Biochemist: The target is a DUF2190 domain-containing protein, or possibly one domain of it: MLTNKRILVANYVAATAIASHQLVAYGDADDQIKTGTGTAGEKLLGASTDATAAIGERADVVLLGPTPVMYGGVVTRGDRIKADAQGRAVAAAEGDVSVGEALISGAVGDIGSVFIGR

The starting design is a 70-residue minibinder: SDELRDTMRVLVRMFANGEFSPYEIPRIRDYVKELMRENPEFFKELMKDGDDDEDTRMMREFLREMLRDQ

Co-folded model of the target and the binder:
């Protein structure tokens, strides 16, 4: 590919099934990821791509840069982003650990766009 | 587009805050160069000097740094 719309992408072993455009967290073992759940203290790694992965398969994860992400609620452009219980992007409150920033507004069920990273 | 401008704003903010590692900088430079190839009118307008707001000036400074011959 001559153009990369994502800045950093890496792959990891899926410890849970990984859906398309889902926020993911570190799994329990090295080199593993799992679906993000928004549990307090959860460190989100990034977002999956349009590809899915079964348990034990390797999944690509966007670590830095803009990428599509499924929204799990009302999201306003500029919101800090965290996961809901299904690994969907929701607005993070002040003080929450976030994975990135929303680039477009949307509502539950929309595929939005999030700049993944810090 | 709004997404492109917002992406640039995020990159500029992170760069100004010193949040990128030396490992990340070449990747960001390549990414910005691709954005410029894909969106020539946006970047042409951005690089024009003018009586601009602070965000536009910071974007221009960021571009000058990313395009600097290393």
């Amino acid at each position: 590919m001559l153009t990369n719309k994502r800045i950093l992408v890496a792959n990891y072993v899926a410890a849970t099934a990984i859906a398309s455009h889902q926020l993911v967290a570190y799994g329990d073992a090295d080199d593993q990821i799992k679906t993000g759940t928004g549990t307090a203290g959860e460190k989100l790694l990034g977002a999956s791509t349009d590809a899915t992965a079964a348990i034990g398969e390797r999944a690509d994860v966007v670590l830095l840069g803009p990428t599509p992400v499924m929204y799990g609620g009302v999201v306003t452009r500029g919101d800090r982003i965290k996961a809901d219980a299904q690994g969907r992007a929701v607005a993070a409150a002040e003080g929450d650990v976030s994975v990135g920033e929303a680039l477009i507004s949307g509502a539950v069920g929309d595929i939005g766009s999030v700049f993944i990273g810090r | 587009s709004d997404e492109l401008r917002d992406t640039m704003r995020v990159l500029v903010r992170m760069f100004a805050n010193g949040e990128f590692s030396p490992y990340e900088i070449p990747r960001i430079r390549d990414y910005v160069k691709e954005l410029m190839r894909e969106n020539p009118e946006f970047f042409k307008e951005l690089m024009k000097d003018g009586d601009d707001d602070e965000d536009t000036r910071m974007m221009r400074e960021f571009l000058r740094e990313m395009l600097r011959d290393q």

Where do they meet?

Structural biologist: Two binder helices cover a patch of strands and loops. The target offers nonpolar Ile7, Leu8, Leu64, Pro66, Leu103 and Phe115, alongside charged Lys5, Arg77, Arg80, Glu101 and Arg118. All structures and binding outcomes here are computed, not measured.

Biochemist: Does changing the binder's tyrosine 31 to serine improve binding, or is it a liability?

Structural biologist: It's a severe predicted liability. Tyr31, on helix 2, rests against the target's Lys5, Ile7 and Pro66. With serine, no reliable bound arrangement emerges, probably because so small a side chain cannot cover that surface.

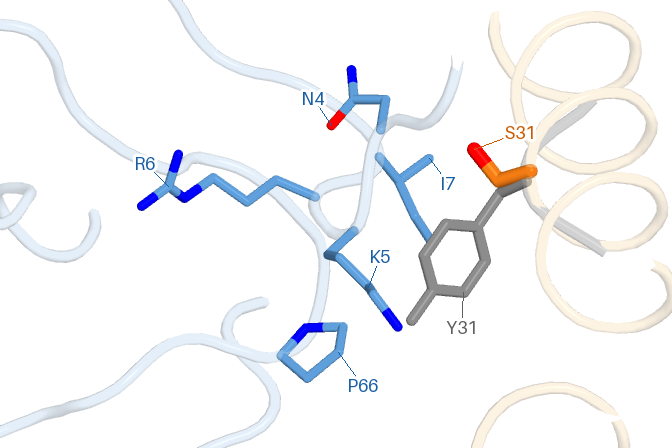
Tyrosine 31 to serine, overlaid on the starting pose, with the old side chain gray, the new one orange, and target residues including Lys5, Ile7 and Pro66 blue. These views use one predicted model apiece and draw its polar contacts as dashes; a bond that most other predictions lack is treated as absent in the text.

Biochemist: Take aspartate 6 to tryptophan, arginine 9 to aspartate and tyrosine 31 to glutamate. Gain, loss or neutral?

Structural biologist: A large predicted loss, with the binder's placement uncertain. It gives up both the Tyr31 ring and Asp6's salt bridge to target Arg77, while Arg9 has no stable contact to lose. The blame can't be apportioned.

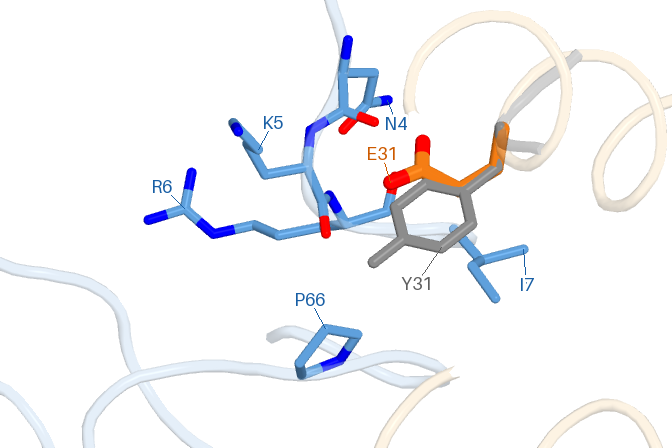
Tyrosine 31 to glutamate, overlaid on the starting pose beside target Lys5, Ile7 and Pro66.

Biochemist: Is binding preserved with valine 10 to serine?

Structural biologist: No, predicted binding falls sharply. Val10, on helix 1, leans on target Phe115, and the mutant finds no convincing fit. A small hydroxyl side chain is presumably a poor partner for that ring.

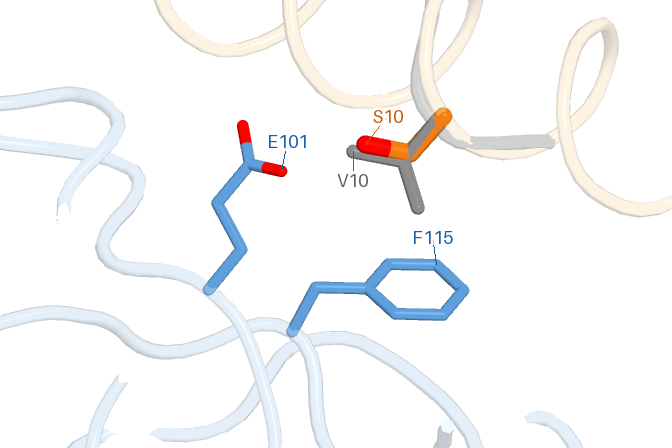
Valine 10 to serine, overlaid on the starting pose near target Glu101 and Phe115.

Biochemist: Do glutamate 24 to threonine and glutamate 38 to arginine help or hurt?

Structural biologist: They hurt badly in the prediction. Glu24 normally pairs with target Arg118, and Glu38 hydrogen-bonds to target Thr3. Without them the complex is poorly defined, suggesting that at least one acid matters along these basic edges.

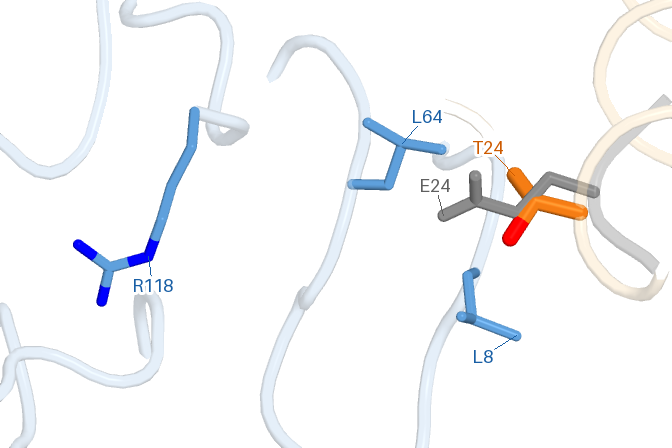
Glutamate 24 to threonine, with target Leu8, Leu64 and Arg118.

Biochemist: How would you label valine 10 to arginine with arginine 27 to tyrosine?

Structural biologist: A predicted loss. The mutations replace Val10 against target Phe115 and Arg27 against target Leu8. Charge beside Phe115 may be unwelcome, but there is no dependable structure to show what either replacement does.

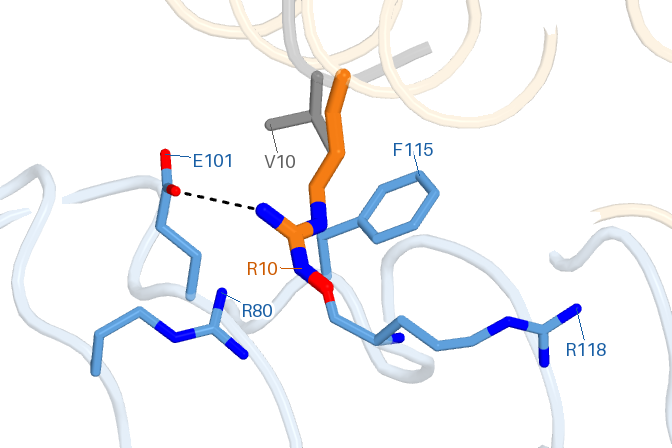
Valine 10 to arginine, with target Arg80, Glu101, Phe115 and Arg118.

Biochemist: Does binding survive threonine 7 to isoleucine plus valine 10 to isoleucine?

Structural biologist: It's predicted to survive and improve greatly, so this becomes the working design. Binder Ile7 keeps threonine's contacts with target Pro66 and Phe115 and adds Leu2 and Leu103. Ile10 touches target Glu101 as well as Phe115. Meanwhile, binder Glu3 shifts its hydrogen bonding from target Ser113 to Leu2 and Thr3. Fuller nonpolar packing is the likely reason, though neither mutation is isolated.

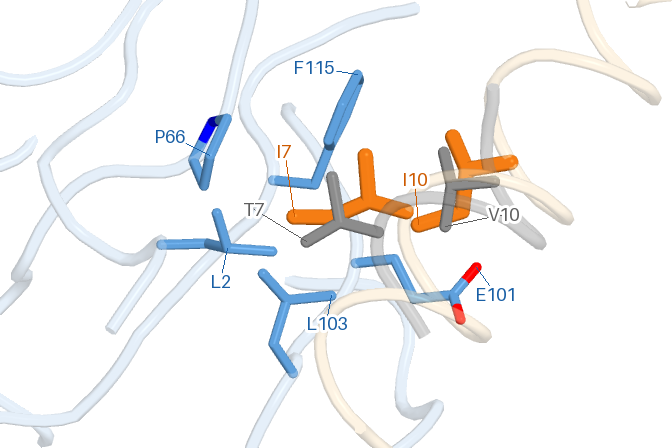
Threonine 7 and valine 10 to isoleucine, with target Leu2, Pro66, Glu101, Leu103 and Phe115.

Biochemist: Are glutamate 3 to aspartate, isoleucine 10 to tyrosine and leucine 35 to valine an improvement or a liability?

Structural biologist: A major predicted liability, leaving no trustworthy pose. Shorter side chains might cost Glu3's hydrogen bonds and Leu35's packing against target Leu2 and Lys5, while tyrosine might crowd target Phe115.

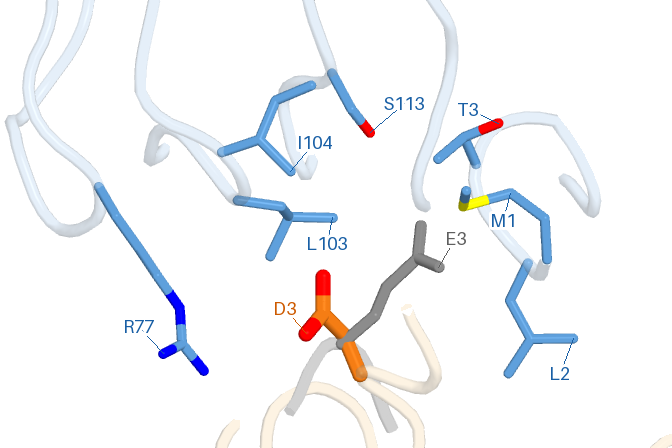
Glutamate 3 to aspartate, with target residues including Leu2, Thr3 and Ser113.

Biochemist: Leucine 35 to serine with glutamate 38 to aspartate: gain, loss or neutral?

Structural biologist: About neutral in the prediction, and the working design stays. Leu35's packing on target Leu2 and Lys5 disappears, as does Glu38's salt bridge to that lysine. These contacts may be dispensable, or offset by new ones such as binder Leu11 against target Ile7.

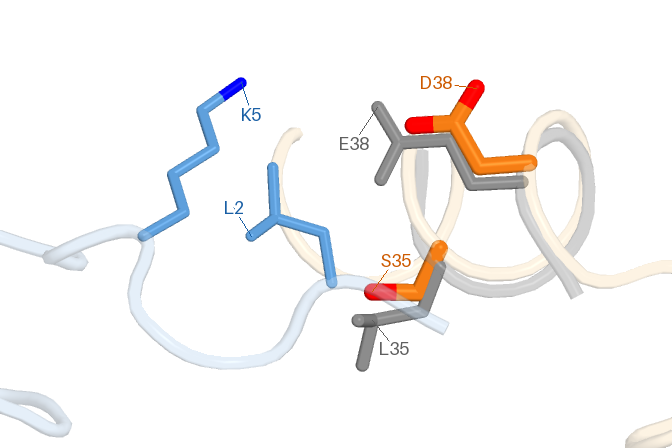
Leucine 35 to serine and glutamate 38 to aspartate, with target Leu2 and Lys5.

Biochemist: Is binding retained with arginine 13 to glycine and tyrosine 31 to glutamine?

Structural biologist: No, it's predicted to be much weaker. Gln31 still touches target Ile7 and makes a backbone hydrogen bond, but loses tyrosine's packing on target Lys5 and Arg6. Glycine removes a like charge near target Arg80, yet may also loosen helix 1.

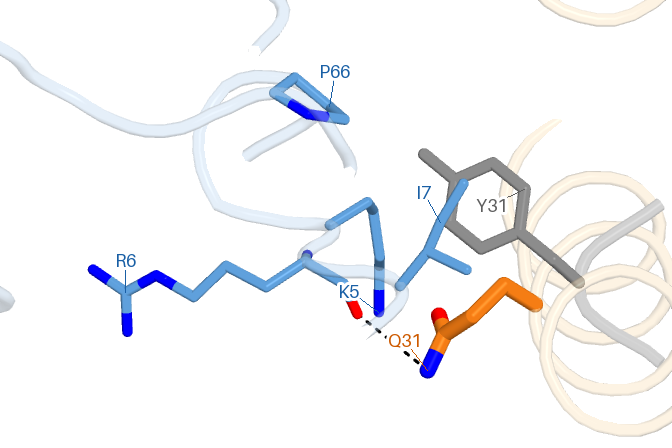
Tyrosine 31 to glutamine, with target Lys5, Arg6, Ile7 and Pro66.

Biochemist: Does leucine 11 to arginine help or hinder?

Structural biologist: It greatly hinders modelled binding. Leu11 sits against target Phe115, and the mutant cannot be placed with confidence. Burying a charge in that nonpolar patch is probably costly.

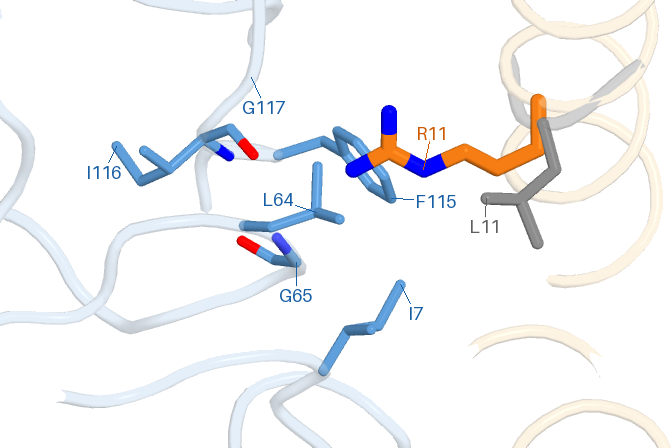
Leucine 11 to arginine, overlaid on the working design's pose near target Ile7, Leu64 and Phe115.

Biochemist: Which label fits isoleucine 10 to histidine?

Structural biologist: A large predicted loss. Histidine keeps contact with target Glu101 and Phe115 and even hydrogen-bonds to the glutamate, while binder Leu35 leaves target Leu2. Those contacts hardly explain the drop; perhaps an aliphatic shape simply fits better.

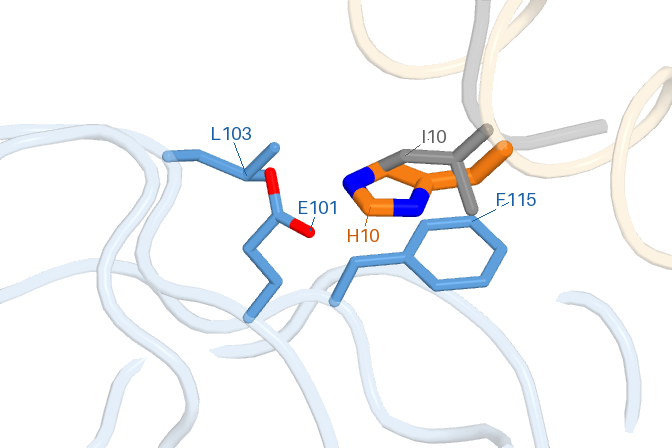
Isoleucine 10 to histidine, with target Glu101, Leu103 and Phe115.

Biochemist: Does binding hold with isoleucine 7 to histidine, tyrosine 31 to asparagine and leucine 35 to serine?

Structural biologist: No, it drops steeply in the prediction, and no clear complex emerges. Polar residues replace packing groups on both helices, including binder Ile7 against target Leu2, Pro66, Leu103 and Phe115. That plausibly strips away too much nonpolar surface.

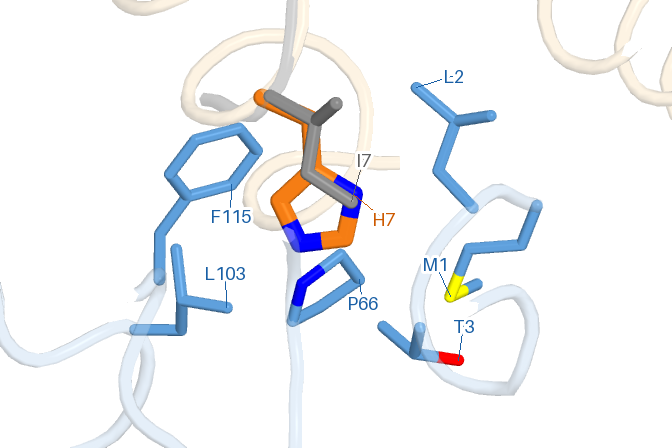
Isoleucine 7 to histidine, with target residues including Leu2, Pro66, Leu103 and Phe115.

Biochemist: Is isoleucine 28 to valine a benefit or a liability?

Structural biologist: A predicted benefit, and it joins the working design. Ile28 presses on target Ile7, whereas valine only grazes target Ile7 and Leu64. Binder Glu24 gains contact with Leu64, so the trim may let helix 2 settle better.

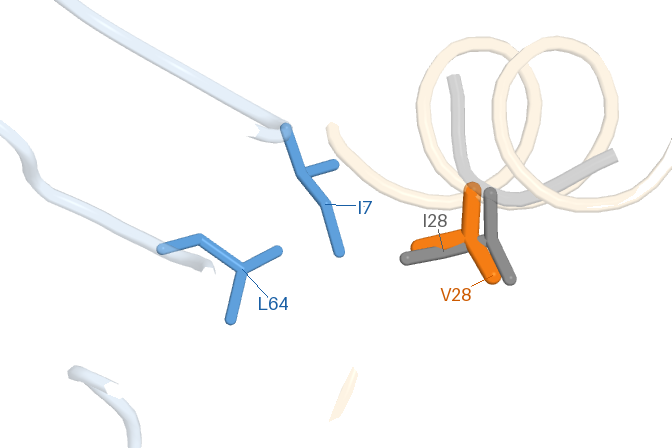
Isoleucine 28 to valine, with target Ile7 and Leu64.

Biochemist: Gain, loss or neutral for glutamate 19 to isoleucine, tyrosine 31 to glutamate and leucine 35 to lysine?

Structural biologist: A heavy predicted loss, with the geometry unresolved. In the working design, the loop backbone at Glu19 hydrogen-bonds to target Arg118, while Tyr31 and Leu35 contact target Lys5. Removing the ring and putting a positive charge near that lysine could both hurt.

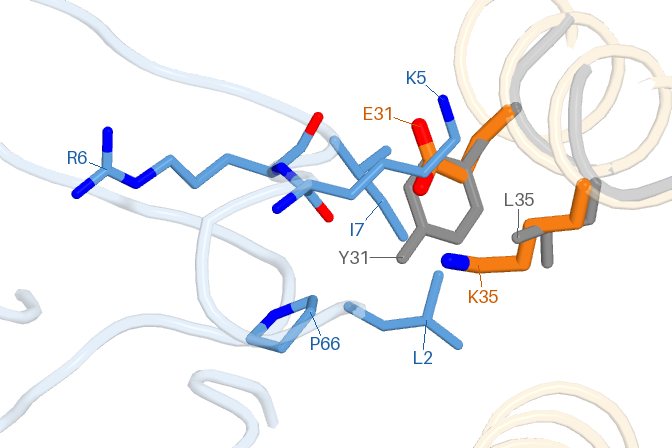
Tyrosine 31 to glutamate and leucine 35 to lysine, overlaid on the working design's pose near target Leu2, Lys5 and Ile7.

Biochemist: Is binding preserved with methionine 14 to tyrosine and tyrosine 31 to glutamate?

Structural biologist: No, it's predicted to be greatly reduced. Tyr14 keeps methionine's contacts with target Leu64, Gly117 and Arg118, adding Phe115 and a hydrogen bond to Arg118's backbone. Glu31 forms a salt bridge with target Lys5, but loses the bond to its backbone and the packing on target Arg6. New polar contacts seemingly can't replace the Tyr31 ring, though Tyr14 may share the blame.

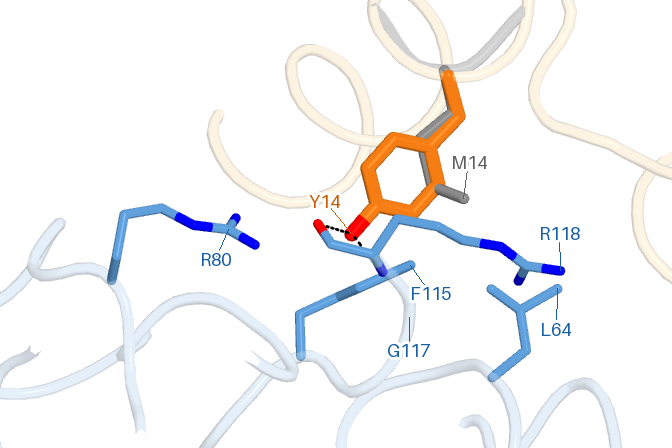
Methionine 14 to tyrosine, with target Leu64, Arg80, Phe115, Gly117 and Arg118.

Biochemist: Do glutamate 3 to histidine, valine 12 to alanine and phenylalanine 15 to tyrosine improve binding or impair it?

Structural biologist: They improve predicted binding, and all enter the working design. His3 trades glutamate's hydrogen bonds for packing across target Leu2, Thr3 and Ile104. Binder Met14 regains target Phe115, and binder Glu34 pairs with target Lys5. Positions 12 and 15 make no lasting target contact before or after, but could contribute indirectly.

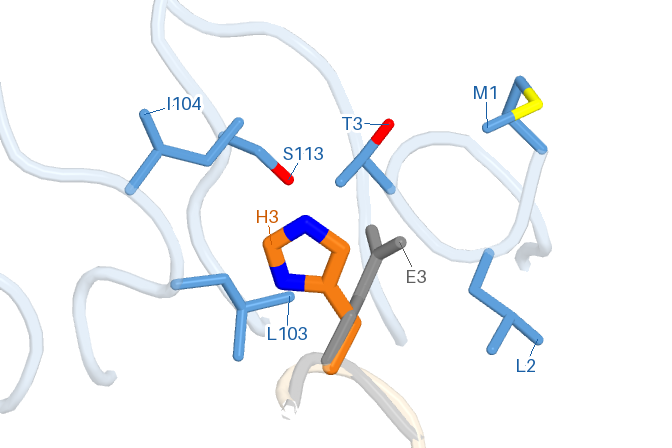
Glutamate 3 to histidine, with target residues including Leu2, Thr3 and Ile104.

Biochemist: How do you classify aspartate 2 to glutamate, phenylalanine 20 to methionine and tyrosine 31 to aspartate?

Structural biologist: As a large predicted loss, without a credible pose. Asp2 only brushes target Arg77, so the likelier causes are the missing rings: Phe20 against target Leu64, and Tyr31 against target Lys5 and Ile7.

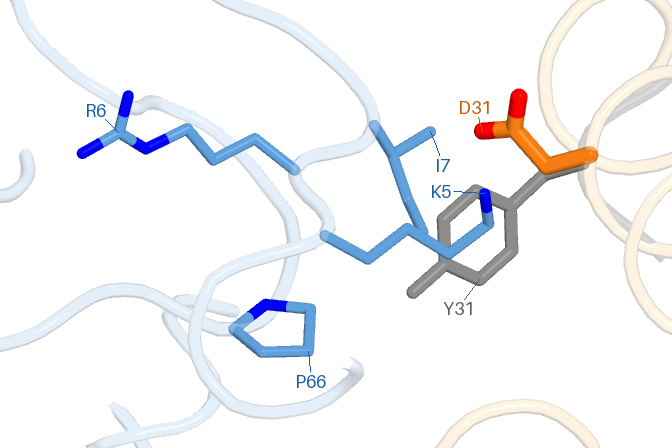
Tyrosine 31 to aspartate, overlaid on the working design's pose beside target Lys5, Arg6, Ile7 and Pro66.

Biochemist: Is binding maintained with leucine 11 to phenylalanine?

Structural biologist: No, it's expected to be far weaker. Phe11 keeps target Phe115 and reaches target Ile7, but binder Leu35 and Glu38 both lose target Lys5. The larger ring may nudge helix 2 out of place.

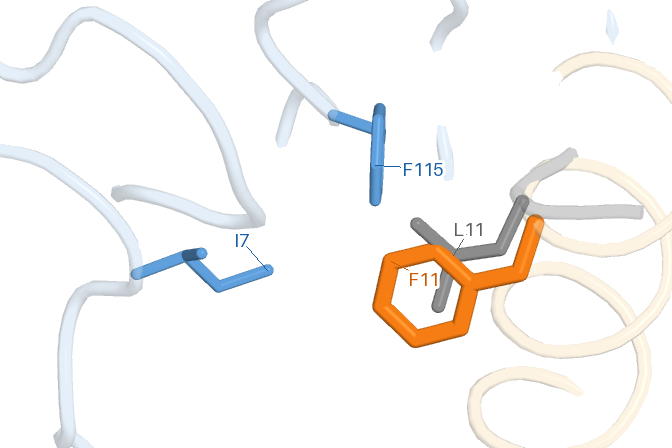
Leucine 11 to phenylalanine, with target Ile7 and Phe115.

Biochemist: Which design comes out best overall?

Structural biologist: The one carrying His3, Ile7, Ile10, Ala12, Tyr15 and Val28. Its interface is confidently modelled, and it's predicted to bind far better than the start: SDHLRDIMRILARMYANGEFSPYEIPRVRDYVKELMRENPEFFKELMKDGDDDEDTRMMREFLREMLRDQ

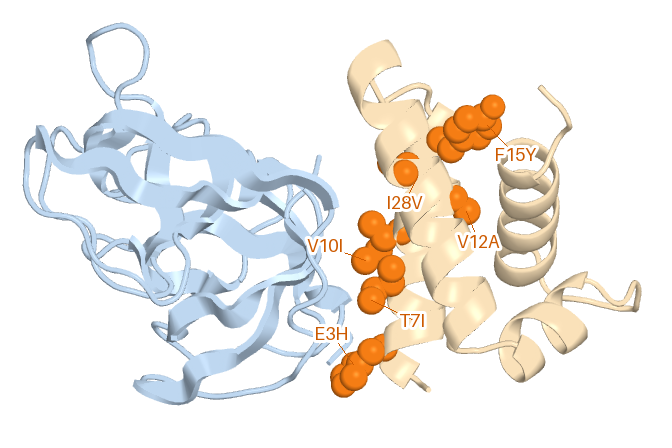
The whole final complex, with the target pale blue, the binder pale orange, and side chains that differ from the start as orange spheres.

Biochemist: So what does this target want from a binder?

Structural biologist: The predictions favor aliphatic side chains around target Phe115: isoleucine at binder positions 7 and 10, and leucine at 11. On helix 2, they favor Tyr31 against target Lys5 and Ile7, and the smaller valine at 28. The best design also sets His3 against target Leu2 and Ile104, and Met14 and Phe20 against target Leu64. Its Asp6, Glu24 and Glu34 meet target Arg77, Arg118 and Lys5, respectively, though none of these supporting residues is tested alone. Binder positions 35 and 38 look more forgiving.

The predictions argue against polar or charged residues at 10 and 11, an aromatic ring at 11, and small or polar replacements for Tyr31. An extra hydrogen bond or salt bridge appears to be no substitute for well-fitted nonpolar packing.